# Shaping a minibinder for a blue copper protein

The target is a blue (type 1) copper domain-containing protein from Actinomycetes.

Target sequence: MALAAGAGVIMLAACGSTGSAGPAASGGTPAGSMPGMHMPKAAAQPGKAVAANTVAIKNFAFAPAAVTVRVGTTVTWTNTDEEPHTVSATSGPFHSGALINGATYRYTFTKPGQYQYLCTIHPFMHGNVVVTQ

Starting minibinder, 68 residues: SSFSSMSAEEIEERFREMFREYMRRVVRRLLKSMDPKSPEFEEELEKESREFQAEFEAMLKAEAEAAS

Backbone model:
């Protein structure tokens, strides 16, 4: 688990990238190095992205975990948990800061692409915004 | 040892449960002394998150060594 999960090395930065991943290593994570807590399993898969421009942060998750929008769309996140969370791109331009209960964060996507993000306080919480033309 | 018999998925779930509990206590403590809108509040939470992850990894290594 070296990980520096906080490093997003995990990260993988990581990415639920679409490559042809090798076979899923079910249970094959090397025990001594840590499960991939860097946690890409929850990384939202682009093929399941829902057309929506609002995301709730609820029960330590982003709901929907993957959304798809067109260029020019503003996405709004609302934290409905008592705990604070962040919306932080793993390699992109947005970072909300700590969102306390009831706080919102908005970001307008001006370039197409896939934007993986996570909560930097609870890094197992992952989301994805797919932005199309 | 309790981790040496667990699958990777079970270890991840146990980590998430312990992580949530730990960080909930950290948040309560910090709110007694910090403005939650301050950058320092987020920075301290992120630091505690990294420290917990490092401690969990150390615990996994220690259990693996004790089992060998």
């Amino acid at each position: 688990m070296a990980l520096a999960a906080g490093a997003g090395v995990i990260m993988l930065a990581a990415c639920g990238s679409t490559g042809s991943a090798g076979p899923a290593a079910s249970g094959g994570t090397p025990a001594g190095s840590m499960p991939g807590m860097h946690m890409p399993k929850a990384a939202a898969q682009p093929g399941k992205a829902v057309a929506a421009n609002t995301v709730a942060i609820k029960n330590f998750a982003f709901a929907p975990a993957a959304v798809t929008v067109r260029v020019g769309t503003t996405v709004t996140w609302t934290n409905t948990d008592e705990e604070p969370h962040t919306v932080s791109a793993t390699s992109g331009p947005f970072h909300s800061g700590a969102l306390i209960n009831g706080a919102t964060y908005r970001y307008t996507f001006t370039k197409p692409g896939q934007y993986q993000y996570l909560c930097t306080i609870h890094p197992f919480m992952h989301g994805n915004v797919v932005v199309t033309q | 040892s309790s981790f040496s018999s667990m699958s990777a998925e079970e270890i991840e779930e146990r980590f998430r449960e312990m992580f949530r509990e730990y960080m909930r206590r950290v948040v309560r403590r910090l709110l007694k002394s910090m403005d939650p809108k301050s950058p320092e509040f987020e920075e301290e939470l992120e630091k505690e998150s990294r420290e917990f992850q490092a401690e969990f990894e150390a615990m996994l290594k220690a259990e693996a060594e004790a089992a060998s």

Every structure and binding effect described here comes from computational prediction rather than measurement.

## Helix 2 and the target loops around Thr86 and Thr120

What does E42R+K61R, in the binder's second helix, do to the starting design? Predicted binding is improved. Binder Glu42 rests against target Thr86 and Gly97 and hydrogen-bonds to target His95, while arginine keeps those first neighbors and gives up the bond. Binder position 61 has no lasting contact before or after. The pose shifts, bringing binder Glu12 against target Gly36, so the benefit may come from how the whole binder settles. Neither mutation can take the credit alone, and both carry forward into the reference, the best design so far.

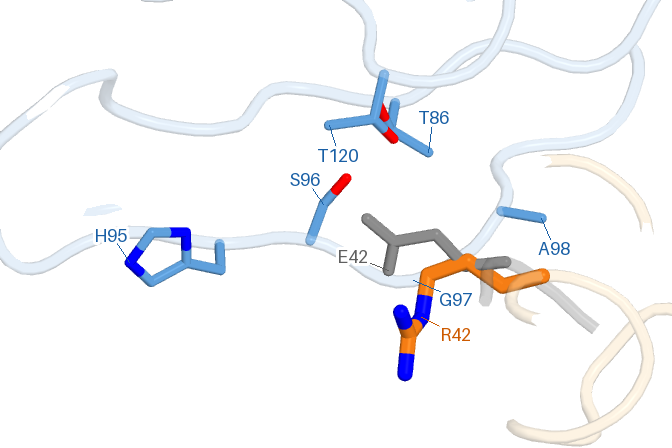
E42R beside target Thr86, His95 and Gly97, with the old side chain in gray, the new one in orange and target residues in blue. Only one of the repeated predictions is pictured each time, with dashes for its possible hydrogen bonds; the text follows the consensus of the predictions, so the two can differ.

How does this reference respond to E46A+E51K? Predicted binding is sharply reduced, and no reliable bound arrangement emerges. Binder Glu46 lies against target Thr120 and hydrogen-bonds to it, a bond that alanine's methyl group cannot make. Binder Glu51 has no regular partner, which makes position 46 the likelier cause, although the charge reversal at 51 could contribute.

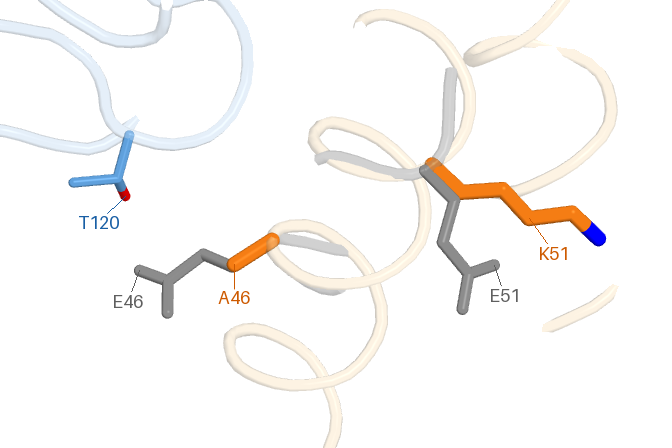
E46A+E51K laid onto the reference pose, with target Thr120.

What about A8V+E46D, with a mutation in each helix? The pair is predicted to weaken binding greatly, leaving the pose uncertain. Binder Ala8 only grazes target Pro35. Aspartate preserves the charge of binder Glu46 but is one carbon shorter, so it may fail to reach target Thr120. Charge alone may be insufficient here, though the valine's effect cannot be separated out.

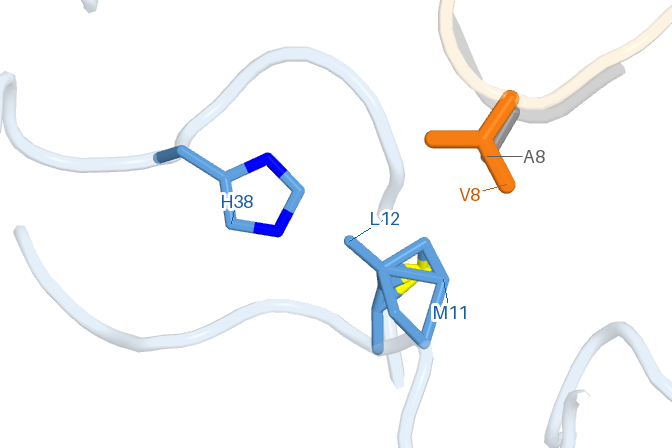
A8V laid onto the reference pose, with target Met11, Leu12 and His38.

What happens when R16V+S49V puts a valine in both helices? Predicted binding is much reduced, with no dependable pose. In the reference, binder Arg16 lies against target Phe124, while binder Ser49 touches target Ile121 and hydrogen-bonds to its backbone. Valine has neither arginine's reach nor serine's hydroxyl, and its branched shape is less comfortable in a helix. Any of these could matter.

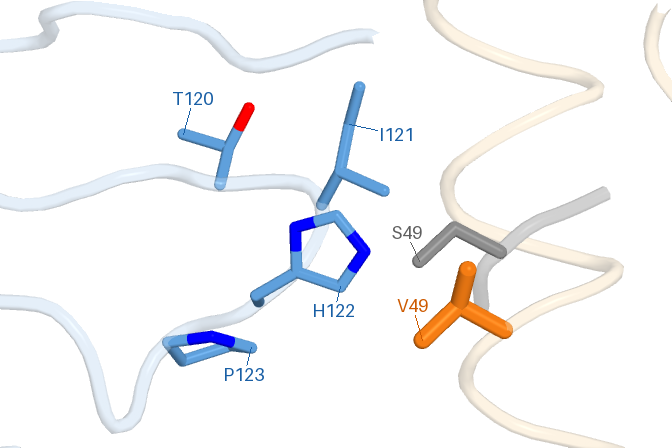
S49V beside target Thr120, Ile121, His122 and Pro123.

How does the hydrophobic pair R42I+S49F fare? It is predicted to weaken binding severely, and the binder cannot be placed with confidence. Isoleucine replaces the long, flexible arginine beside target Thr86 and Gly97. Phenylalanine removes the hydroxyl that bonds to the backbone of target Ile121, and its ring probably crowds a spot where the chains run close together.

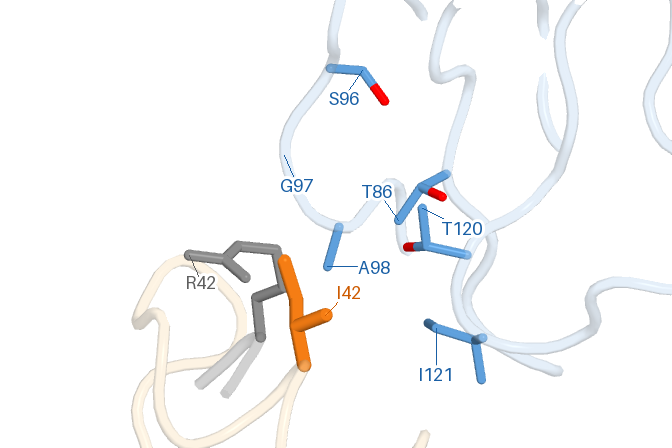
R42I with target Thr86, Gly97 and Ala98.

What follows from R42Y+E46D, a helical turn apart? Predicted binding is greatly reduced, and the pose is unresolved. Tyrosine puts a rigid ring at the position facing target Thr86 and Gly97, while aspartate again shortens the partner of target Thr120. E46D has now fared badly with different companions, which casts suspicion on it without isolating it.

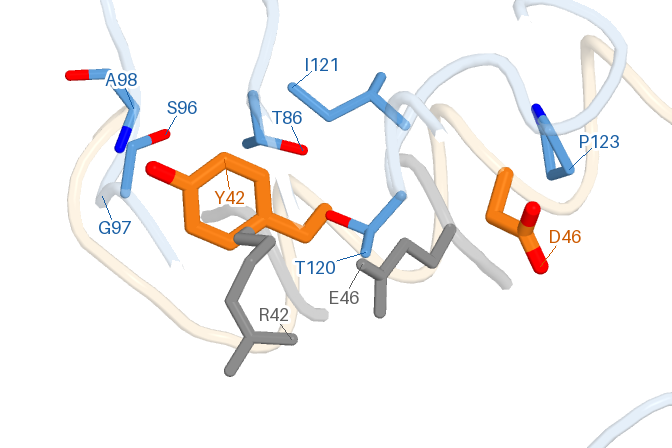
R42Y+E46D with target Thr86, Gly97, Thr120 and Ile121.

## Farther along helix 2

Does A54R+E57V change anything? Yes, predicted binding is reduced. Binder Glu57 leans on target Met34, whereas the shorter valine finds no lasting partner, and the pose shifts. Binder position 54 stays out of steady contact as either alanine or arginine. Losing the methionine contact is a plausible cause, as is the pair's change in charge.

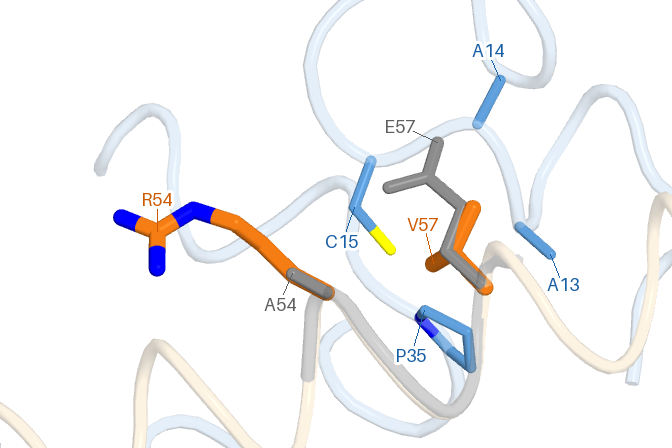
A54R+E57V with target Ala13, Ala14, Cys15 and Pro35, the old binder laid onto the new pose.

Where does S49N+F52M lead? It leads to a large reduction in predicted binding, without a trustworthy pose. Asparagine can form hydrogen bonds, but it is bulkier than serine and may not fit against the backbone of target Ile121. Binder Phe52 has no persistent target contact, so any effect of replacing it may act through the binder's own fold.

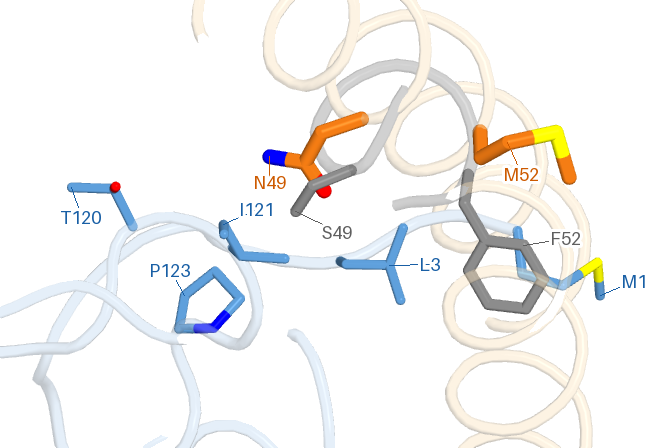
S49N+F52M laid onto the reference pose, with target Thr120, Ile121 and Pro123.

## Helix 1 and the target's Phe60 and Phe124

What comes of the larger side chains in R20W+A54R? They are predicted to weaken binding substantially, and no clear docking position remains. Binder Arg20 rests against target Phe60, while binder Ala54 has no steady partner. Tryptophan might seem a natural match for phenylalanine, but its broad, rigid ring may not fit where a flexible, charged chain does. A54R could share the blame.

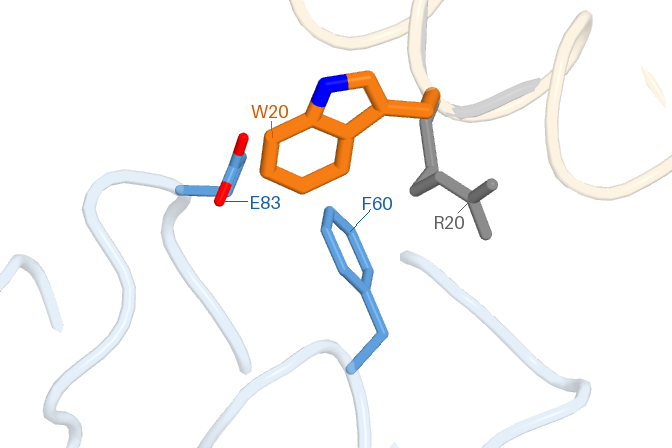
R20W laid onto the reference pose, with target Phe60 and Glu83.

How do the neighboring mutations F15Y+R16M play out? Predicted binding is strongly reduced, with the binder's placement in doubt. In the reference, binder Phe15 meets target Met37 and binder Arg16 meets target Phe124. Tyrosine adds a polar hydroxyl to a greasy contact, and methionine removes a positive charge that can interact favorably with an aromatic ring. Either change could be costly.

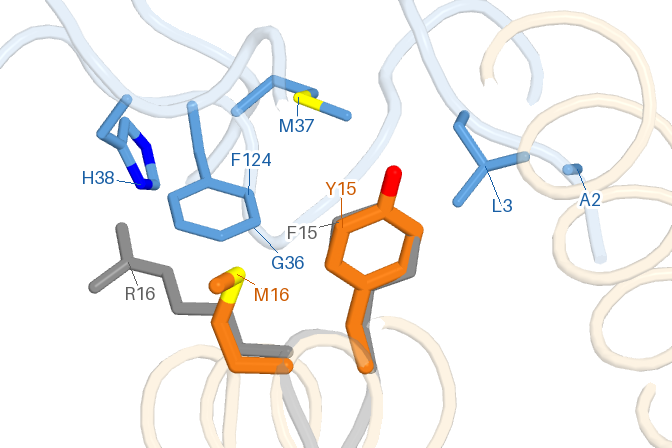
F15Y+R16M laid onto the reference pose, with target Met37, His38 and Phe124.

What if E12Y+R24Y trades charges for aromatic rings? Predicted binding is reduced, and the binder adopts a different pose. Binder Glu12 touches target Pro35 and Gly36 and hydrogen-bonds to target His38; tyrosine instead meets target Pro40 through Ala43 and Phe124. Binder Tyr24 lies against target Phe60 and Glu83 but cannot reproduce arginine's salt bridge to that glutamate. The new packing apparently does not repay the lost polar interactions.

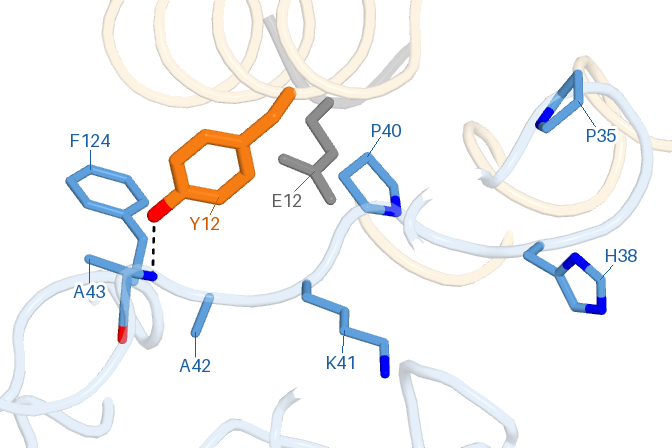
E12Y with target Pro35, His38, Pro40 through Ala43 and Phe124.

## The center of the interface and its edges

What is the effect of L45W+M59E? The pair is predicted to weaken binding drastically, and no convincing complex results. Binder Leu45 nestles against target Pro84 and Ile121, a nonpolar patch where tryptophan is probably too large. Binder Met59 has no consistent target contact in this reference, though a charge there might disturb the binder itself.

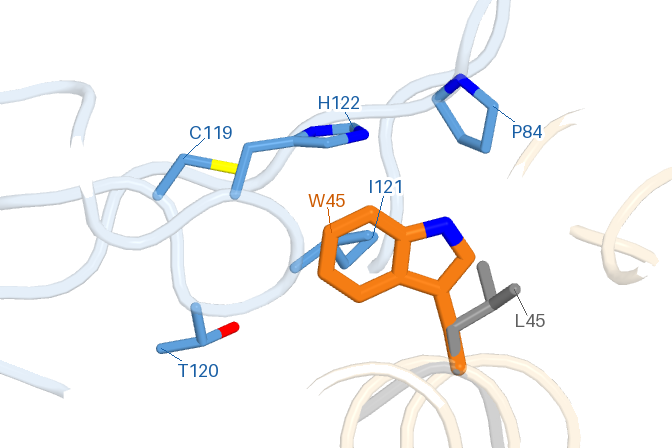
L45W laid onto the reference pose, with target Pro84, Ile121 and His122.

And M18I+F19Y, in the middle of helix 1? Predicted binding is heavily reduced, and the pose becomes unreliable. Binder Phe19 sits against target His122, Pro123 and Phe124, while binder Met18 has no regular partner. Burying tyrosine's hydroxyl without a hydrogen bond could explain the loss, although isoleucine might also alter the helix.

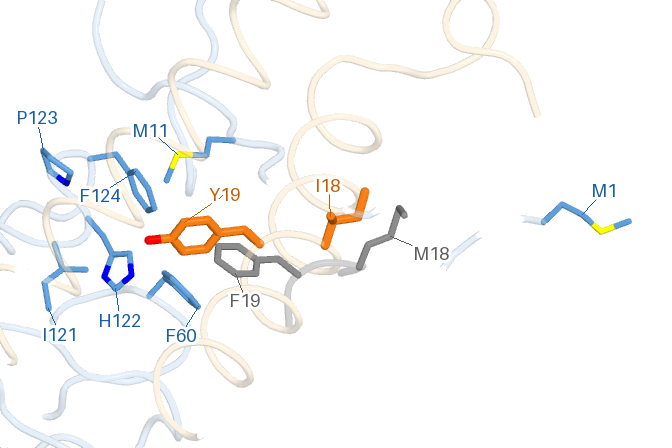
M18I+F19Y with target Phe60 and Ile121 through Phe124.

Does it matter when F3R+A54L alters the binder's opening loop and helix 2? It does: the round is predicted to weaken binding. Neither original residue has a stable target contact. Binder Arg3 gains none, and binder Leu54 merely brushes target Gly28 and Thr29 in a different pose. These contacts do not explain the result.

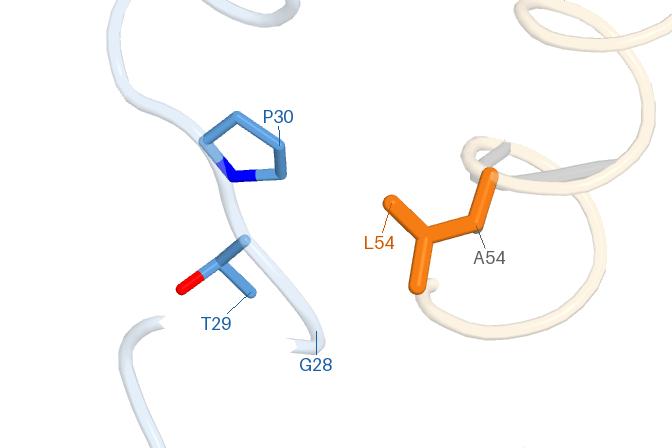
A54L with target Gly28, Thr29 and Pro30, the old binder laid onto the new pose.

How does the reference take M23E+F56M? Predicted binding is steeply reduced, leaving no well-defined pose. Binder Met23 only skims target Ile121 and His122, but glutamate there may bring a charge into a sheltered part of the interface. Binder Phe56 contacts target Met34, and a flexible methionine may replace its flat ring poorly.

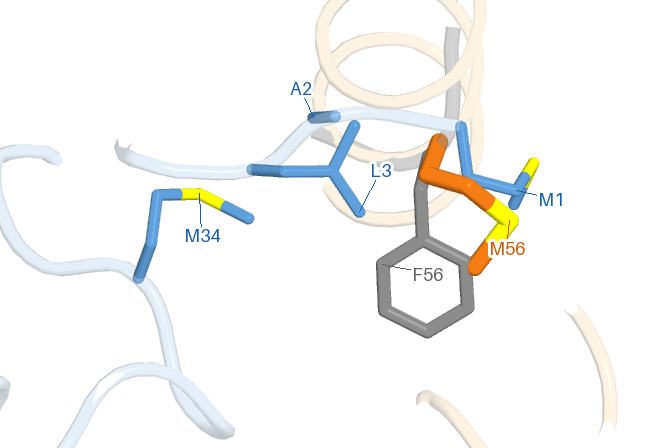
F56M laid onto the reference pose, with target Met1, Ala2, Leu3 and Met34.

What results from F19M+E46A? Predicted binding is greatly reduced, this time with the binder in a different pose. Binder Met19 meets target Phe60 and Phe124, giving up phenylalanine's contacts with target His122 and Pro123. Binder Ala46 touches target Ile121, and the hydrogen bond to target Thr120 is gone. Both new residues find neighbors, but seemingly fit this loop less well.

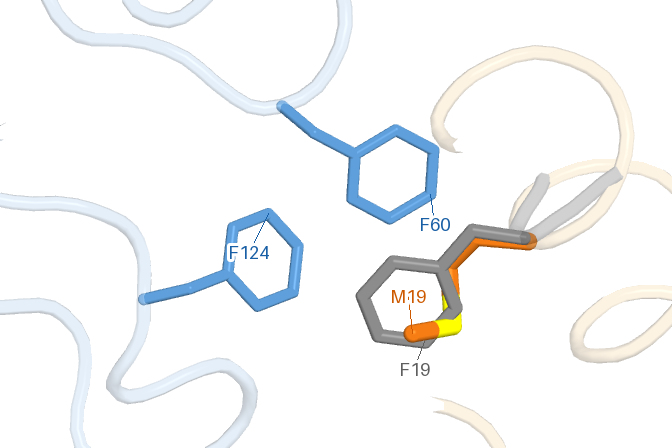
F19M with target Phe60 and Phe124, the old binder laid onto the new pose.

What do the rings of R42Y+E46H bring to helix 2? They are predicted to weaken binding by a wide margin, with no credible pose. Histidine can hydrogen-bond, but may lack the reach or charge that suits glutamate to target Thr120. Tyrosine again replaces the arginine beside target Thr86 and Gly97, so the blame cannot be divided.

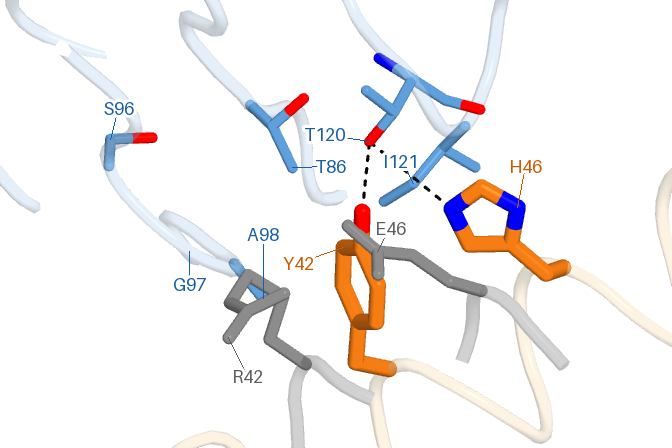
R42Y+E46H with target Thr86, Gly97 and Thr120.

## Around the target's Met34 and Met37

How does R20K+Q53H compare with the reference? Predicted binding is greatly improved. Binder Lys20 keeps arginine's charge and its contact with target Phe60, and also reaches target Phe124, as arginine does in the starting design. Binder His53 retains glutamine's contacts with target Met37 and Pro123 and adds target Met34. The pose shifts, parting binder Ile11 from target Pro35 and binder Glu12 from target Gly36.

A slender lysine may settle better against the phenylalanines, and histidine may offer the methionines a useful flat surface. Their separate contributions are unknown, and both join the reference.

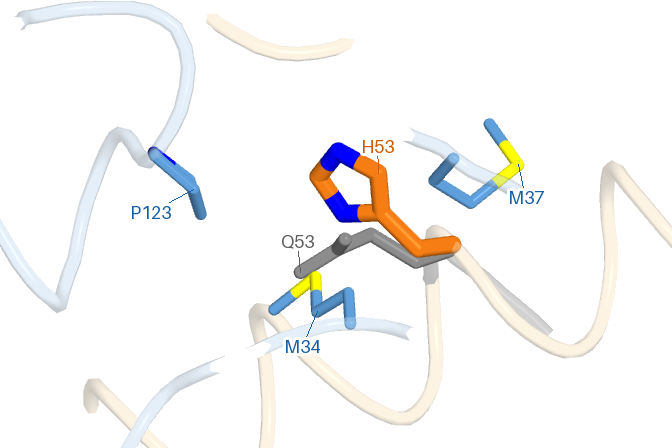
Q53H with target Met34, Met37 and Pro123, the old binder laid onto the new pose.

What does E55V+E57F do to this updated reference? The pair is predicted to weaken binding. Binder Val55 lightly touches target Met11, where glutamate has no steady contact. Binder Phe57 leans on target Met34, replacing glutamate's glancing contacts with target Pro35, Gly36 and Met37, and the pose shifts. The contacts offer no clear explanation, though removing helix-friendly surface charges may carry a cost.

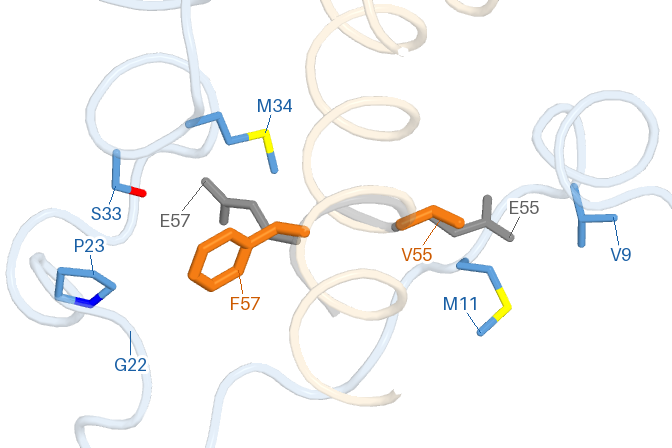
E55V+E57F with target Met11 and Met34, the old binder laid onto the new pose.

## The whole interface

The best design overall carries R20K+E42R+Q53H+K61R. Its predicted binding is greatly improved over the start, and its interface is modelled with confidence.

Final sequence: SSFSSMSAEEIEERFREMFKEYMRRVVRRLLKSMDPKSPEFREELEKESREFHAEFEAMLRAEAEAAS

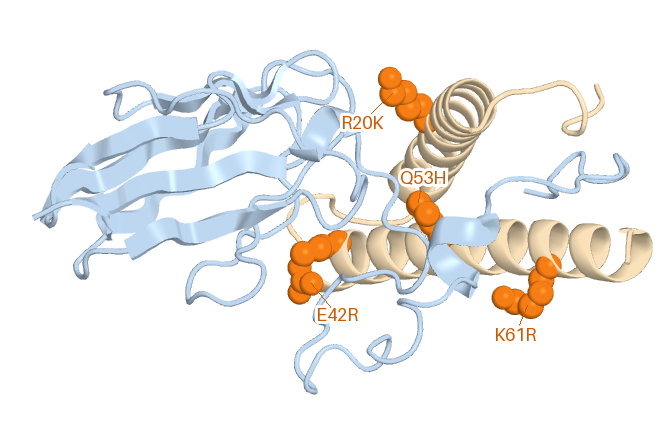
The final complex, with the target in pale blue, the binder in pale orange and side chains that differ from the start as orange spheres.

What does this target want from a binder? Mutations come in pairs throughout, so preferences at single positions are inferences. The predictions favor a close fit to the target loop from Thr120 to Phe124. On the binder, that means a full-length glutamate at 46 to hydrogen-bond to target Thr120, and a small serine at 49 for the backbone of target Ile121. Nonpolar support comes from binder Phe19 against target His122, Pro123 and Phe124, and from binder Leu45 against target Pro84 and Ile121.

Around that center, the predictions favor long, positive side chains on the binder: Arg16 and Lys20 at the target's phenylalanines, Arg24 in a salt bridge with target Glu83, and Arg42 beside target Thr86 and Gly97. The rings of binder Phe15, His53 and Phe56 appear to suit the patch formed by target Met34 and Met37.

The predictions argue against shortening or replacing binder Glu46, enlarging binder Ser49 or Leu45, and adding hydroxyls or charges to nonpolar contacts. They also discourage swapping the binder's charged residues for hydrophobic or aromatic ones, even where the replacement finds new contacts.